Nanobody substitutions against a glutaredoxin family protein

A tyrosine near the start of the target chain lies between two loops of the starting nanobody, CDR1 and CDR3. The target is a glutaredoxin family protein from Candidatus Marinimicrobia, possibly just one domain of it. All structures and outcomes here come from computer prediction, with nothing measured at the bench.

Target: MIKHYPLLRFYTKENCQLCNVALEIVKRVAKKLKFTLETVDITQSDDLMMKYGIEIPVIEIDGNLEFKNEVNEKDLLRSIKKYSTEYVT

Starting nanobody: QVQLVESGGGLVQAGGSLRLSCAASGFTSSIVEERWYRQAPGKEREWVAAINAEGGDTYYADSVKGRFTISRDNAKNTVYLQMNSLKPEDTAVYYCNVADDKDGEFYLPYWGQGTQVTVSA

Computed backbone of the complex, before any changes:
């Protein structure tokens, strides 16, 4: 049984169609796996806008950059499982 | 609603040890996992260690396995990170974090304000 609940940081902004699509995928994955979600509005920071402004949505898992611009459900599930199962020893 | 306060950071020479504490207050009954993260200057915040609230299983990032130990004192509502054999690469602000089961859709993170650890060569 997987017991570690990785932290997903979801970098986004309002009026981002790709971000809306990605968030719906994150919500579908949440029905299958437990994880921690933190949404980050990049417009709150000039540094984040410079770093991610043309790459959103960006998903980091436990501090590791995993996805930019788009994601699909199978790849997201695999990525979350990696961080959940790799830590279990 | 939950509040987390880290302490125990400081300056230490390579090879030394430090013990960090994270005291939790407020509503803690829905916490499912306590964790430590760290962030070095110019880098992303990375996961270091976790302890499950149920059963007390512990988990570690590869970079700290065998050197760091996470533990919990339930009577004090406090989580510890014992850091041994410290390296300059461990220099970072260390953050206490919890995964809270208040929303049926996702676990929610709550963060402390962090404590600085500096390891000199």
């Amino acid at each position: 049984m997987i017991k570690h609940y990785p932290l997903l940081r979801f970098y986004t902004k309002e009026n981002c169609q790709l971000c809306n699509v990605a968030l719906e995928i994150v919500k579908r994955v949440a029905k299958k796996l437990k994880f921690t979600l933190e949404t980050v509005d990049i417009t709150q920071s000039d540094d984040l806008m410079m770093k991610y402004g043309i790459e959103i949505p960006v998903i980091e898992i436990d501090g590791n950059l995993e996805f930019k611009n788009e994601v699909n459900e199978k790849d997201l599930l695999r990525s979350i499982k990696k961080y959940s199962t790799e830590y279990v020893t | 609603q939950v509040q987390l306060v880290e302490s125990g950071g400081g300056l230490v020479q390579a090879g030394g040890s430090l013990r960090l504490s994270c005291a939790a207050s407020g509503f803690t009954s829905s916490i499912v996992e306590e964790r430590w993260y760290r962030q070095a200057p110019g880098k992303e915040r990375e996961w270091v260690a976790a302890i499950n609230a149920e059963g007390g299983d512990t988990y570690y990032a590869d970079s700290v396995k065998g050197r760091f130990t996470i533990s919990r004192d339930n009577a004090k509502n406090t989580v510890y990170l014992q850091m041994n054999s410290l390296k300059p690469e461990d220099t970072a602000v260390y953050y206490c974090n919890v995964a809270d089961d208040k929303d049926g859709e996702f676990y929610l993170p709550y963060w402390g304000q962090g404590t600085q650890v500096t390891v000199s060569a």

Numbering is sequential along each chain, with no antibody scheme. Each step alters the nanobody and is compared with the best design so far.

Step 1. What does A99F/P109W do? In CDR3, Ala99 grazes target Thr36, and Pro109 packs against target Leu7, Thr36, Leu37 and Glu38. Result: Predicted affinity is far lower, with no reliable complex. Two large rings may not fit against these target strands.

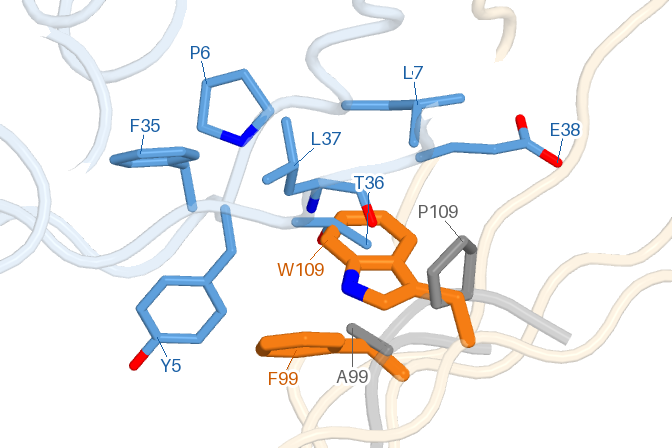
P109W and A99F, laid onto the earlier pose near target Leu7, Thr36 and Glu38, with old side chains gray, new ones orange and target residues blue. Each close-up shows one of several predicted models, with close polar atoms joined by dashes; some don't hold up in repeat predictions, and the text doesn't count them.

Step 2. How does E33D/R35S/L108Y fare? In CDR1, Glu33 hydrogen-bonds to target His4, Arg35 to target Thr36, and both to the target's Tyr5 backbone. CDR3's Leu108 brushes target Thr36 and Leu37. Result: It ranks far lower and finds no dependable placement. The shorter CDR1 side chains probably cannot reach their partners.

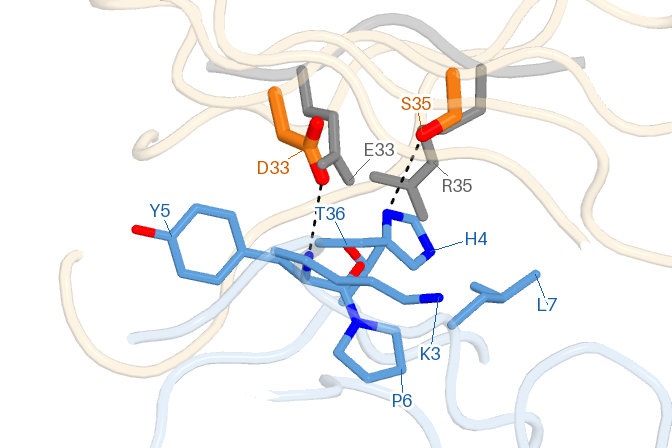
E33D and R35S near target His4, Tyr5 and Thr36.

Step 3. What about E33L/P109A? It replaces the acid bonded to target His4 and the ring lying on target Leu7 and Thr36. Result: The variant falls far behind in the prediction, without a credible complex. Leucine's side chain cannot hydrogen-bond and alanine offers less surface, so either could be responsible.

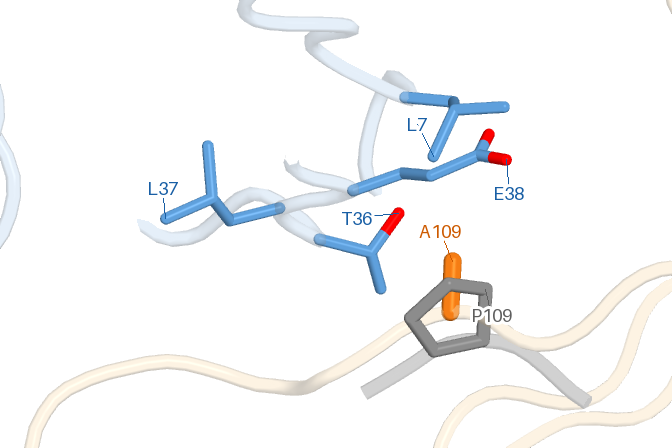
P109A near target Leu7, Thr36 and Glu38.

Step 4. Does moving a hydroxyl within CDR3, F106Y/Y107F, matter? Phe106 touches target Val26, Lys27, Ala30, Phe35 and Leu37. Tyr107 rests on target Tyr5, Lys34, Phe35 and Thr36, pairing its backbone with Phe35 and Leu37. Result: Predicted affinity is higher, and both substitutions carry forward. Phe107 keeps every contact, while Tyr106 keeps only target Ala30 and Leu37, so the contacts leave the gain unexplained.

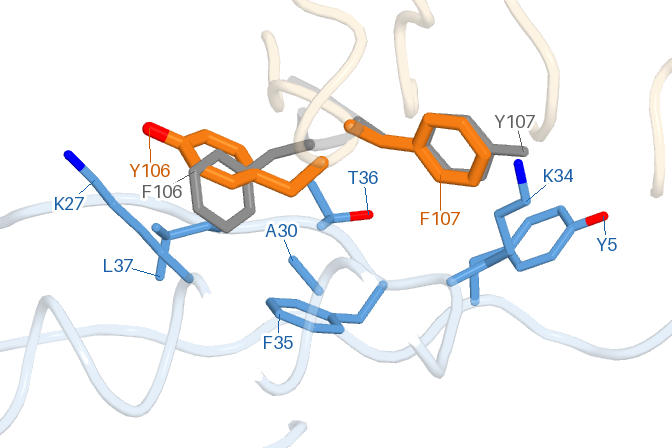
Y107F and F106Y near target Tyr5, Ala30 and Leu37.

Step 5. What follows from E33F/D57I? Glu33 bonds to target His4 and Tyr5, while CDR2's Asp57 has no lasting contact. Result: This is a far poorer predicted binder, with no settled pose. Losing the glutamate's hydrogen bonds is again a likely cause.

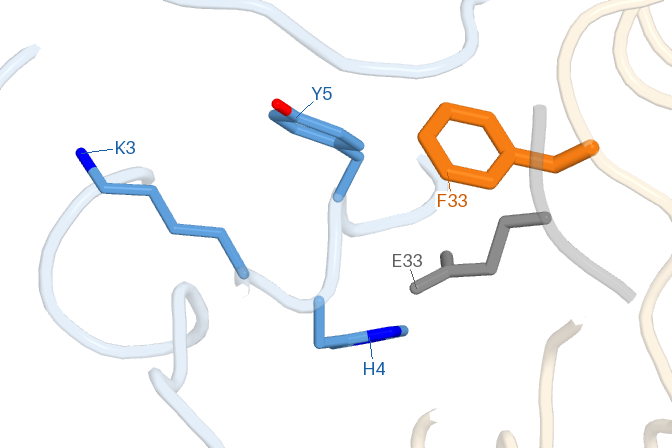
E33F near target His4 and Tyr5.

Step 6. Where does D57W/T58V/L108V land? Asp57 and Thr58 in CDR2 make no lasting contact, and Leu108 brushes target Thr36 and Leu37. Result: It ranks about level and is not kept. Trp57 and Val58 find no partner and Val108 only grazes target Thr36, so the interface hardly changes.

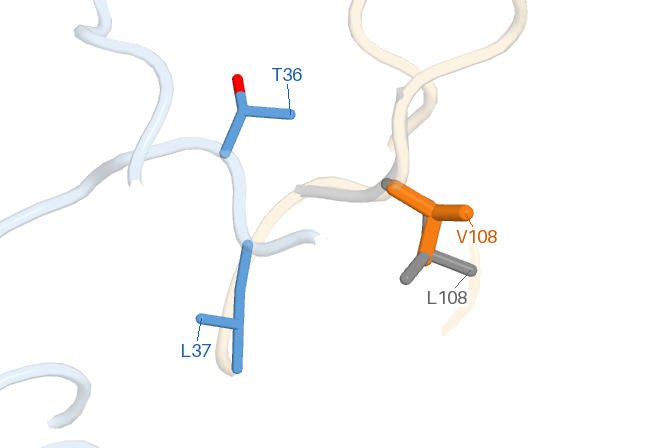
L108V near target Thr36 and Leu37.

Step 7. How does D57Y/Y59F/E105D compare? Asp57 has no steady partner. CDR2's Tyr59 bonds to the target's Ile2 backbone and lies against target Lys3, His4 and Tyr87, while CDR3's Glu105 skims target Lys27 and Ala30. Result: It comes out far ahead in the prediction, and all three carry forward. Tyr57 and Phe59 both pack on target Ile2, and Asp105 touches target Ala30 and forms a salt bridge with Lys31. Nonpolar burial and charge pairing may both contribute.

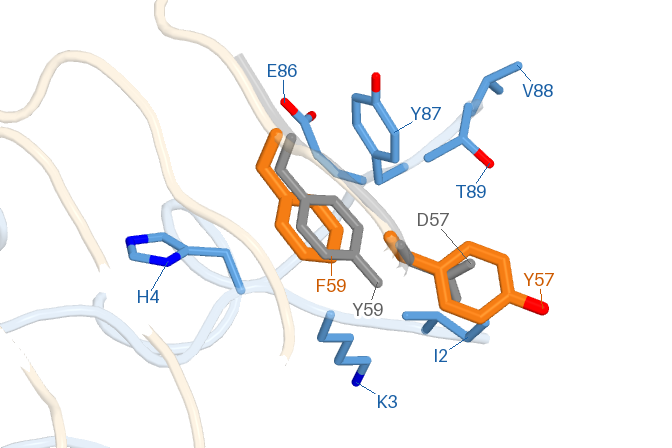
Y59F and D57Y near target Ile2, His4 and Tyr87.

Step 8. What does F59Y/D105P change? Phe59 covers target Ile2, Lys3, His4 and Tyr87, and Asp105 pairs with target Lys31. Result: The variant scores below the best design so far. Tyr59 regains its hydrogen bond but stops packing on target Ile2 and Lys3, and Pro105 cannot form the salt bridge. Either loss could account for the drop.

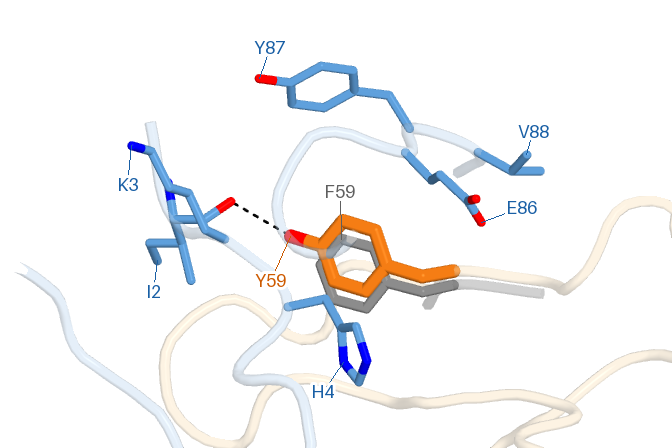
F59Y near target Ile2, Lys3 and Tyr87.

Step 9. How does T58W/F59W/P109S do? Thr58 has no steady partner, Phe59 spans target Ile2 to His4 and Tyr87, and Pro109 covers target Leu7 and Thr36 to Glu38. Result: Predicted affinity is much lower. Trp58 grazes target Thr89, Trp59 misses target Tyr87, and Ser109 trades all the proline's packing for a hydrogen bond to target Glu38. That trade is a plausible cause, though not isolated.

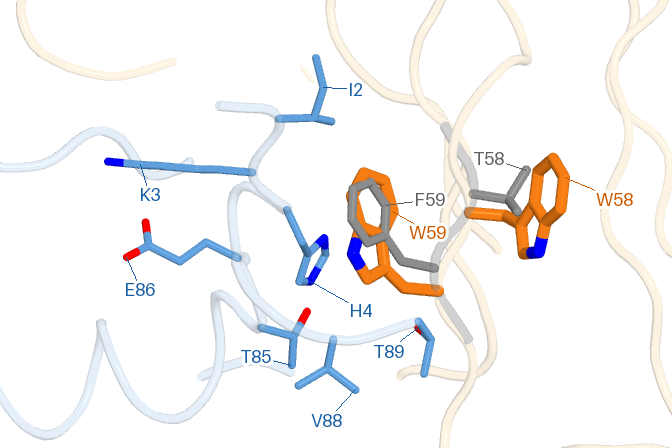
F59W and T58W near target Ile2, His4 and Thr89.

Step 10. What comes of V32I/F107I? CDR1's Val32 and CDR3's Phe107 both lean on target Tyr5. Result: It ranks lower. Ile32 keeps that contact, but Ile107 loses target Tyr5 and Phe35, including one backbone bond, and the Asp105 salt bridge disappears. A branched side chain may fill this spot less well than a flat ring.

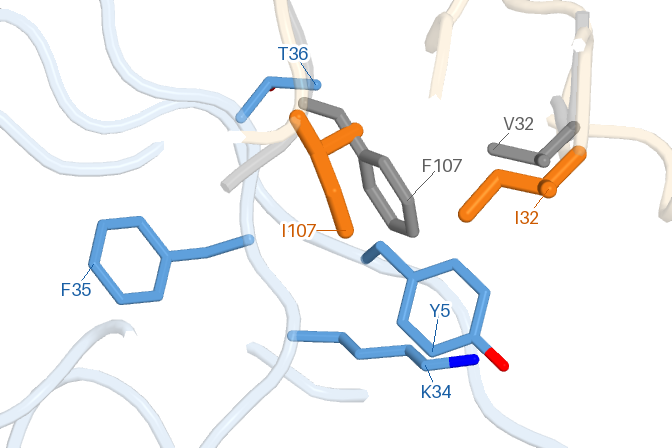
F107I and V32I near target Tyr5 and Phe35.

Step 11. What about N52M/T58I/P109N? CDR2's Asn52 skims target Tyr5, Thr58 has no steady partner, and Pro109 lies across the target strands. Result: It comes out well behind in the prediction. Met52 packs on target Tyr5 while the nanobody's Glu33 stops doing so, Ile58 finds no partner, and Asn109 retains only target Thr36. The proline's compact nonpolar ring seems hard to replace.

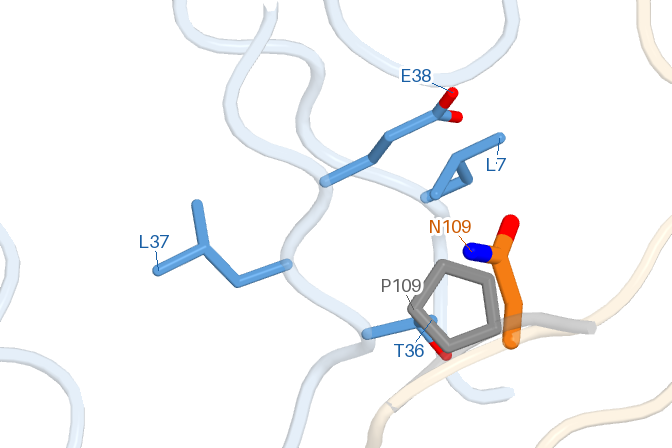
P109N near target Leu7, Thr36 and Glu38.

Step 12. How does G104W/Y106V affect CDR3? Gly104 grazes target Lys34, and Tyr106 rests on target Ala30 and Leu37. Result: It scores far below the best design so far. Trp104 reaches target Lys27, while Val106 swaps target Ala30 for Phe35. The loop may need glycine's flexibility, an aromatic ring at 106, or both.

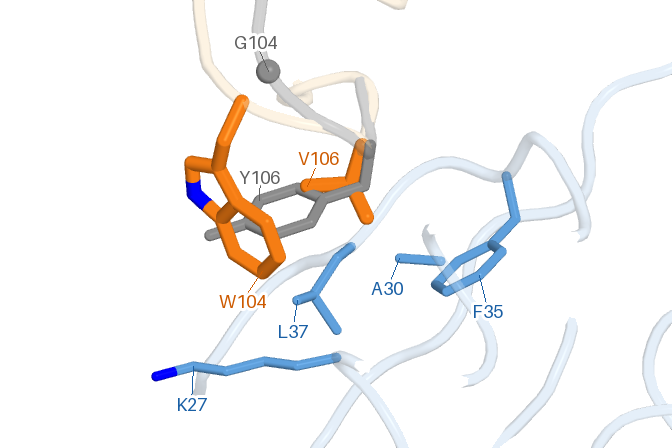
Y106V and G104W near target Lys27, Ala30 and Leu37.

Step 13. What does R35D/Y57F/F59G bring? Arg35 bonds to target Tyr5 and Thr36, and both CDR2 rings touch target Ile2. Result: Predicted affinity is far lower, and no trustworthy complex emerges. Aspartate cannot donate arginine's hydrogen bonds and glycine removes a whole ring, so both are suspects.

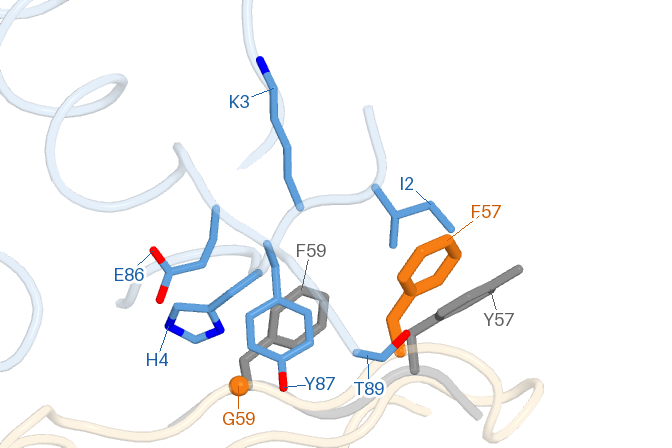
F59G and Y57F, laid onto the earlier pose near target Ile2, His4 and Tyr87.

Step 14. Where does R35L/G104E/F107L stand? Arg35 and Phe107 both contact target Tyr5 and Thr36, and Gly104 grazes target Lys34. Result: It is a much poorer predicted binder, with no reliable placement. The leucines probably give up hydrogen bonding and ring packing on the same patch.

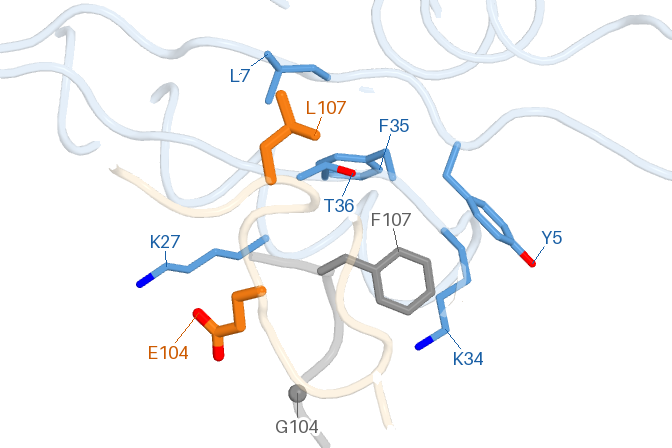
F107L and G104E, laid onto the earlier pose near target Tyr5, Lys34 and Thr36.

Step 15. What happens with Y57L/F107W? Tyr57 touches target Ile2, and Phe107 sits against target Tyr5 and Lys34 to Thr36. Result: The variant ranks far lower. Leu57 adds target Tyr87, and Trp107 keeps both backbone bonds but stops packing on target Phe35. The nanobody's Asp105 loses its salt bridge and Tyr106 leaves target Ala30, suggesting that the larger ring shifts CDR3.

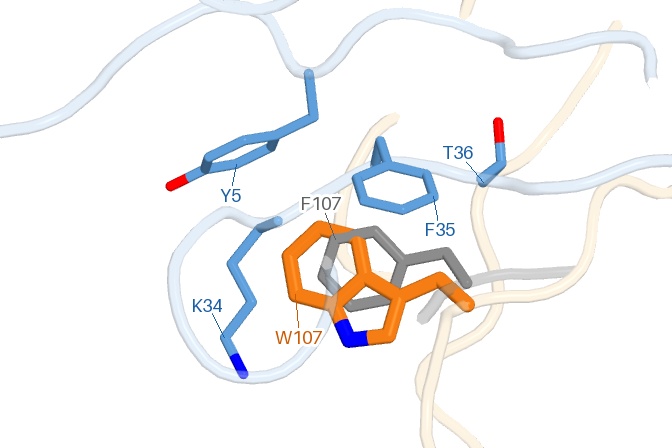
F107W near target Tyr5, Phe35 and Thr36.

Step 16. How does F107N/L108F fare? Phe107 lies on target Tyr5 and Lys34 to Thr36, while Leu108 brushes target Thr36 and Leu37. Result: It falls far behind in the prediction, with no settled complex. A small polar amide probably cannot replace the ring's packing, and Phe108 may add crowding.

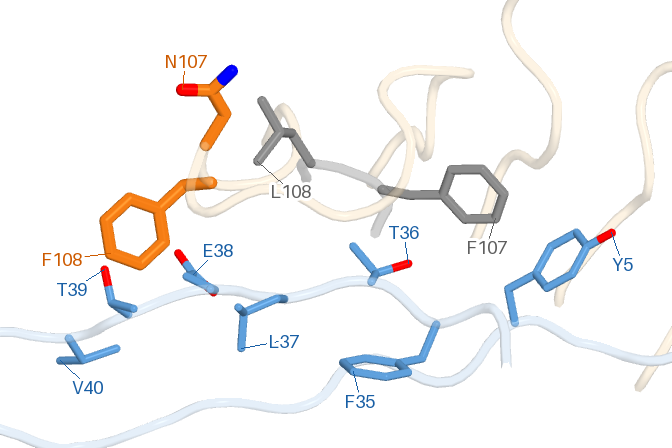
F107N and L108F, laid onto the earlier pose near target Tyr5, Thr36 and Leu37.

Step 17. What does E33T/Y57A/F107D do? These nanobody residues contact target His4, Ile2 and Tyr5, respectively. Result: Predicted affinity is much lower, and the pose is unreliable. All three side chains shrink, and an acid at 107 likely suits its aromatic neighbours poorly.

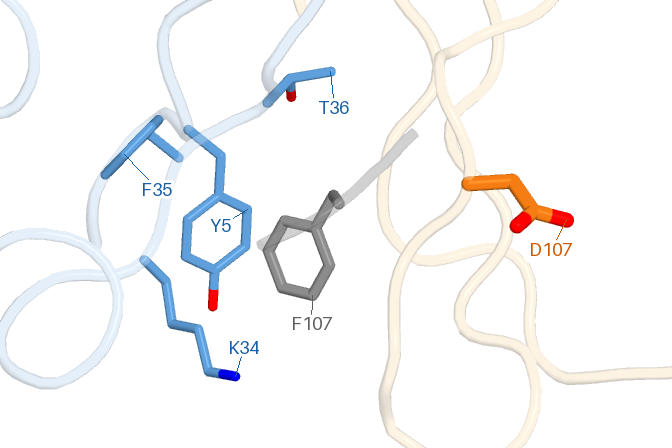
F107D, laid onto the earlier pose near target Tyr5, Lys34 and Phe35.

Step 18. How does F59Y/D105P/L108I compare? It repeats step 8, altering the contacts with target Ile2 and Lys31, and also replaces the leucine brushing target Thr36 and Leu37. Result: It scores far below the best design so far. Tyr59 loses target Ile2 entirely, the salt bridge goes, and Ile108 only grazes target Thr36. Ile108 appears to deepen the drop, though its slight contact does not explain why.

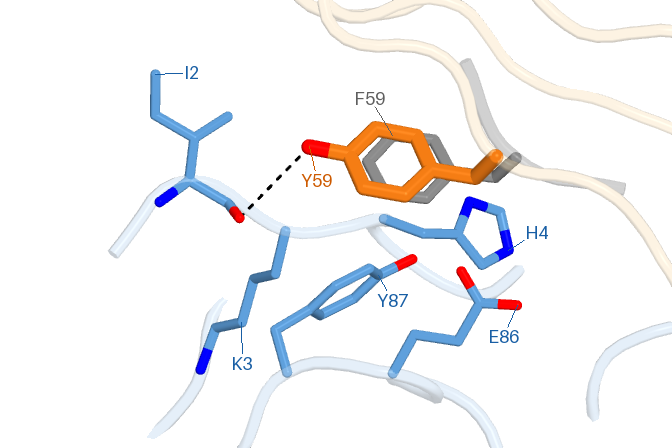
F59Y near target Ile2, His4 and Tyr87.

Step 19. What comes of F59W/D100V? Phe59 covers target Ile2, Lys3, His4 and Tyr87, while CDR3's Asp100 has no lasting contact. Result: This is a better predicted binder, and both substitutions are kept. Trp59 retains those partners, adds target Thr85 and hydrogen-bonds to its backbone. Val100 finds no partner, so the broader ring is the likelier cause, and step 9's loss probably came from its other substitutions.

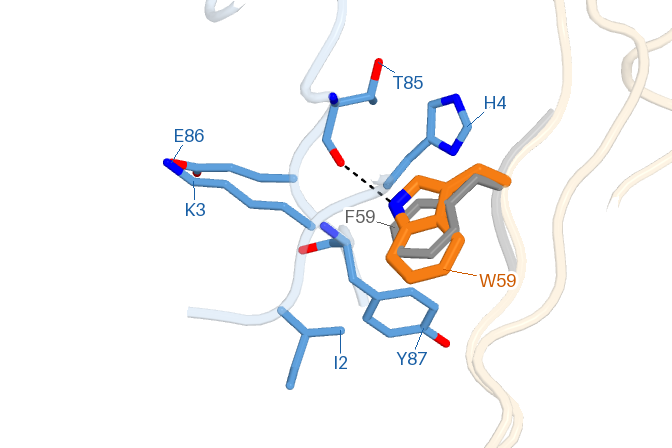
F59W near target Ile2, Thr85 and Tyr87.

The best design overall combines steps 4, 7 and 19 as D57Y/Y59W/D100V/E105D/F106Y/Y107F. It ranks far above the start, with a confidently predicted interface.

Final nanobody: QVQLVESGGGLVQAGGSLRLSCAASGFTSSIVEERWYRQAPGKEREWVAAINAEGGYTWYADSVKGRFTISRDNAKNTVYLQMNSLKPEDTAVYYCNVAVDKDGDYFLPYWGQGTQVTVSA

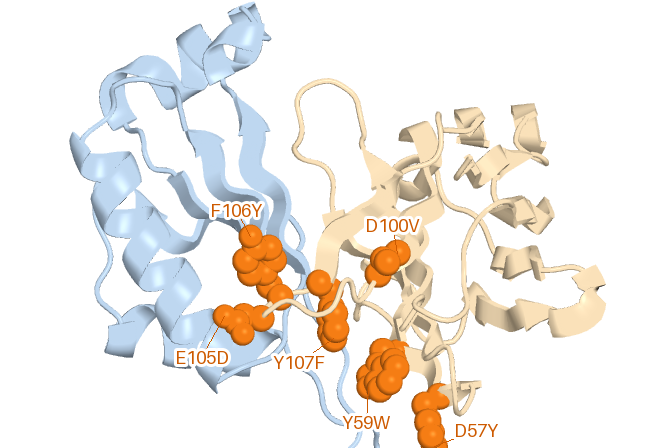
The final complex, with the target pale blue, the nanobody pale orange and side chains differing from the start as orange spheres.

The predictions favor long polar side chains, Glu33 and Arg35, to bond with target His4, Tyr5 and Thr36. In CDR3, they favor Phe107 with its backbone paired to the target, compact Pro109 over the strands, an aromatic at 106, and Asp105 facing target Lys31. In CDR2, they favor Tyr57 and Trp59 around target Ile2 and Tyr87. Framework Tyr37, Glu44, Trp47 and Trp111 also contact the target but are never varied.

Since substitutions always come in groups, individual preferences remain inferences. The predictions argue against replacing the nanobody's Glu33, Arg35 or Pro109, against aliphatic, small polar or oversized side chains at 107, and against giving up the salt bridge to target Lys31.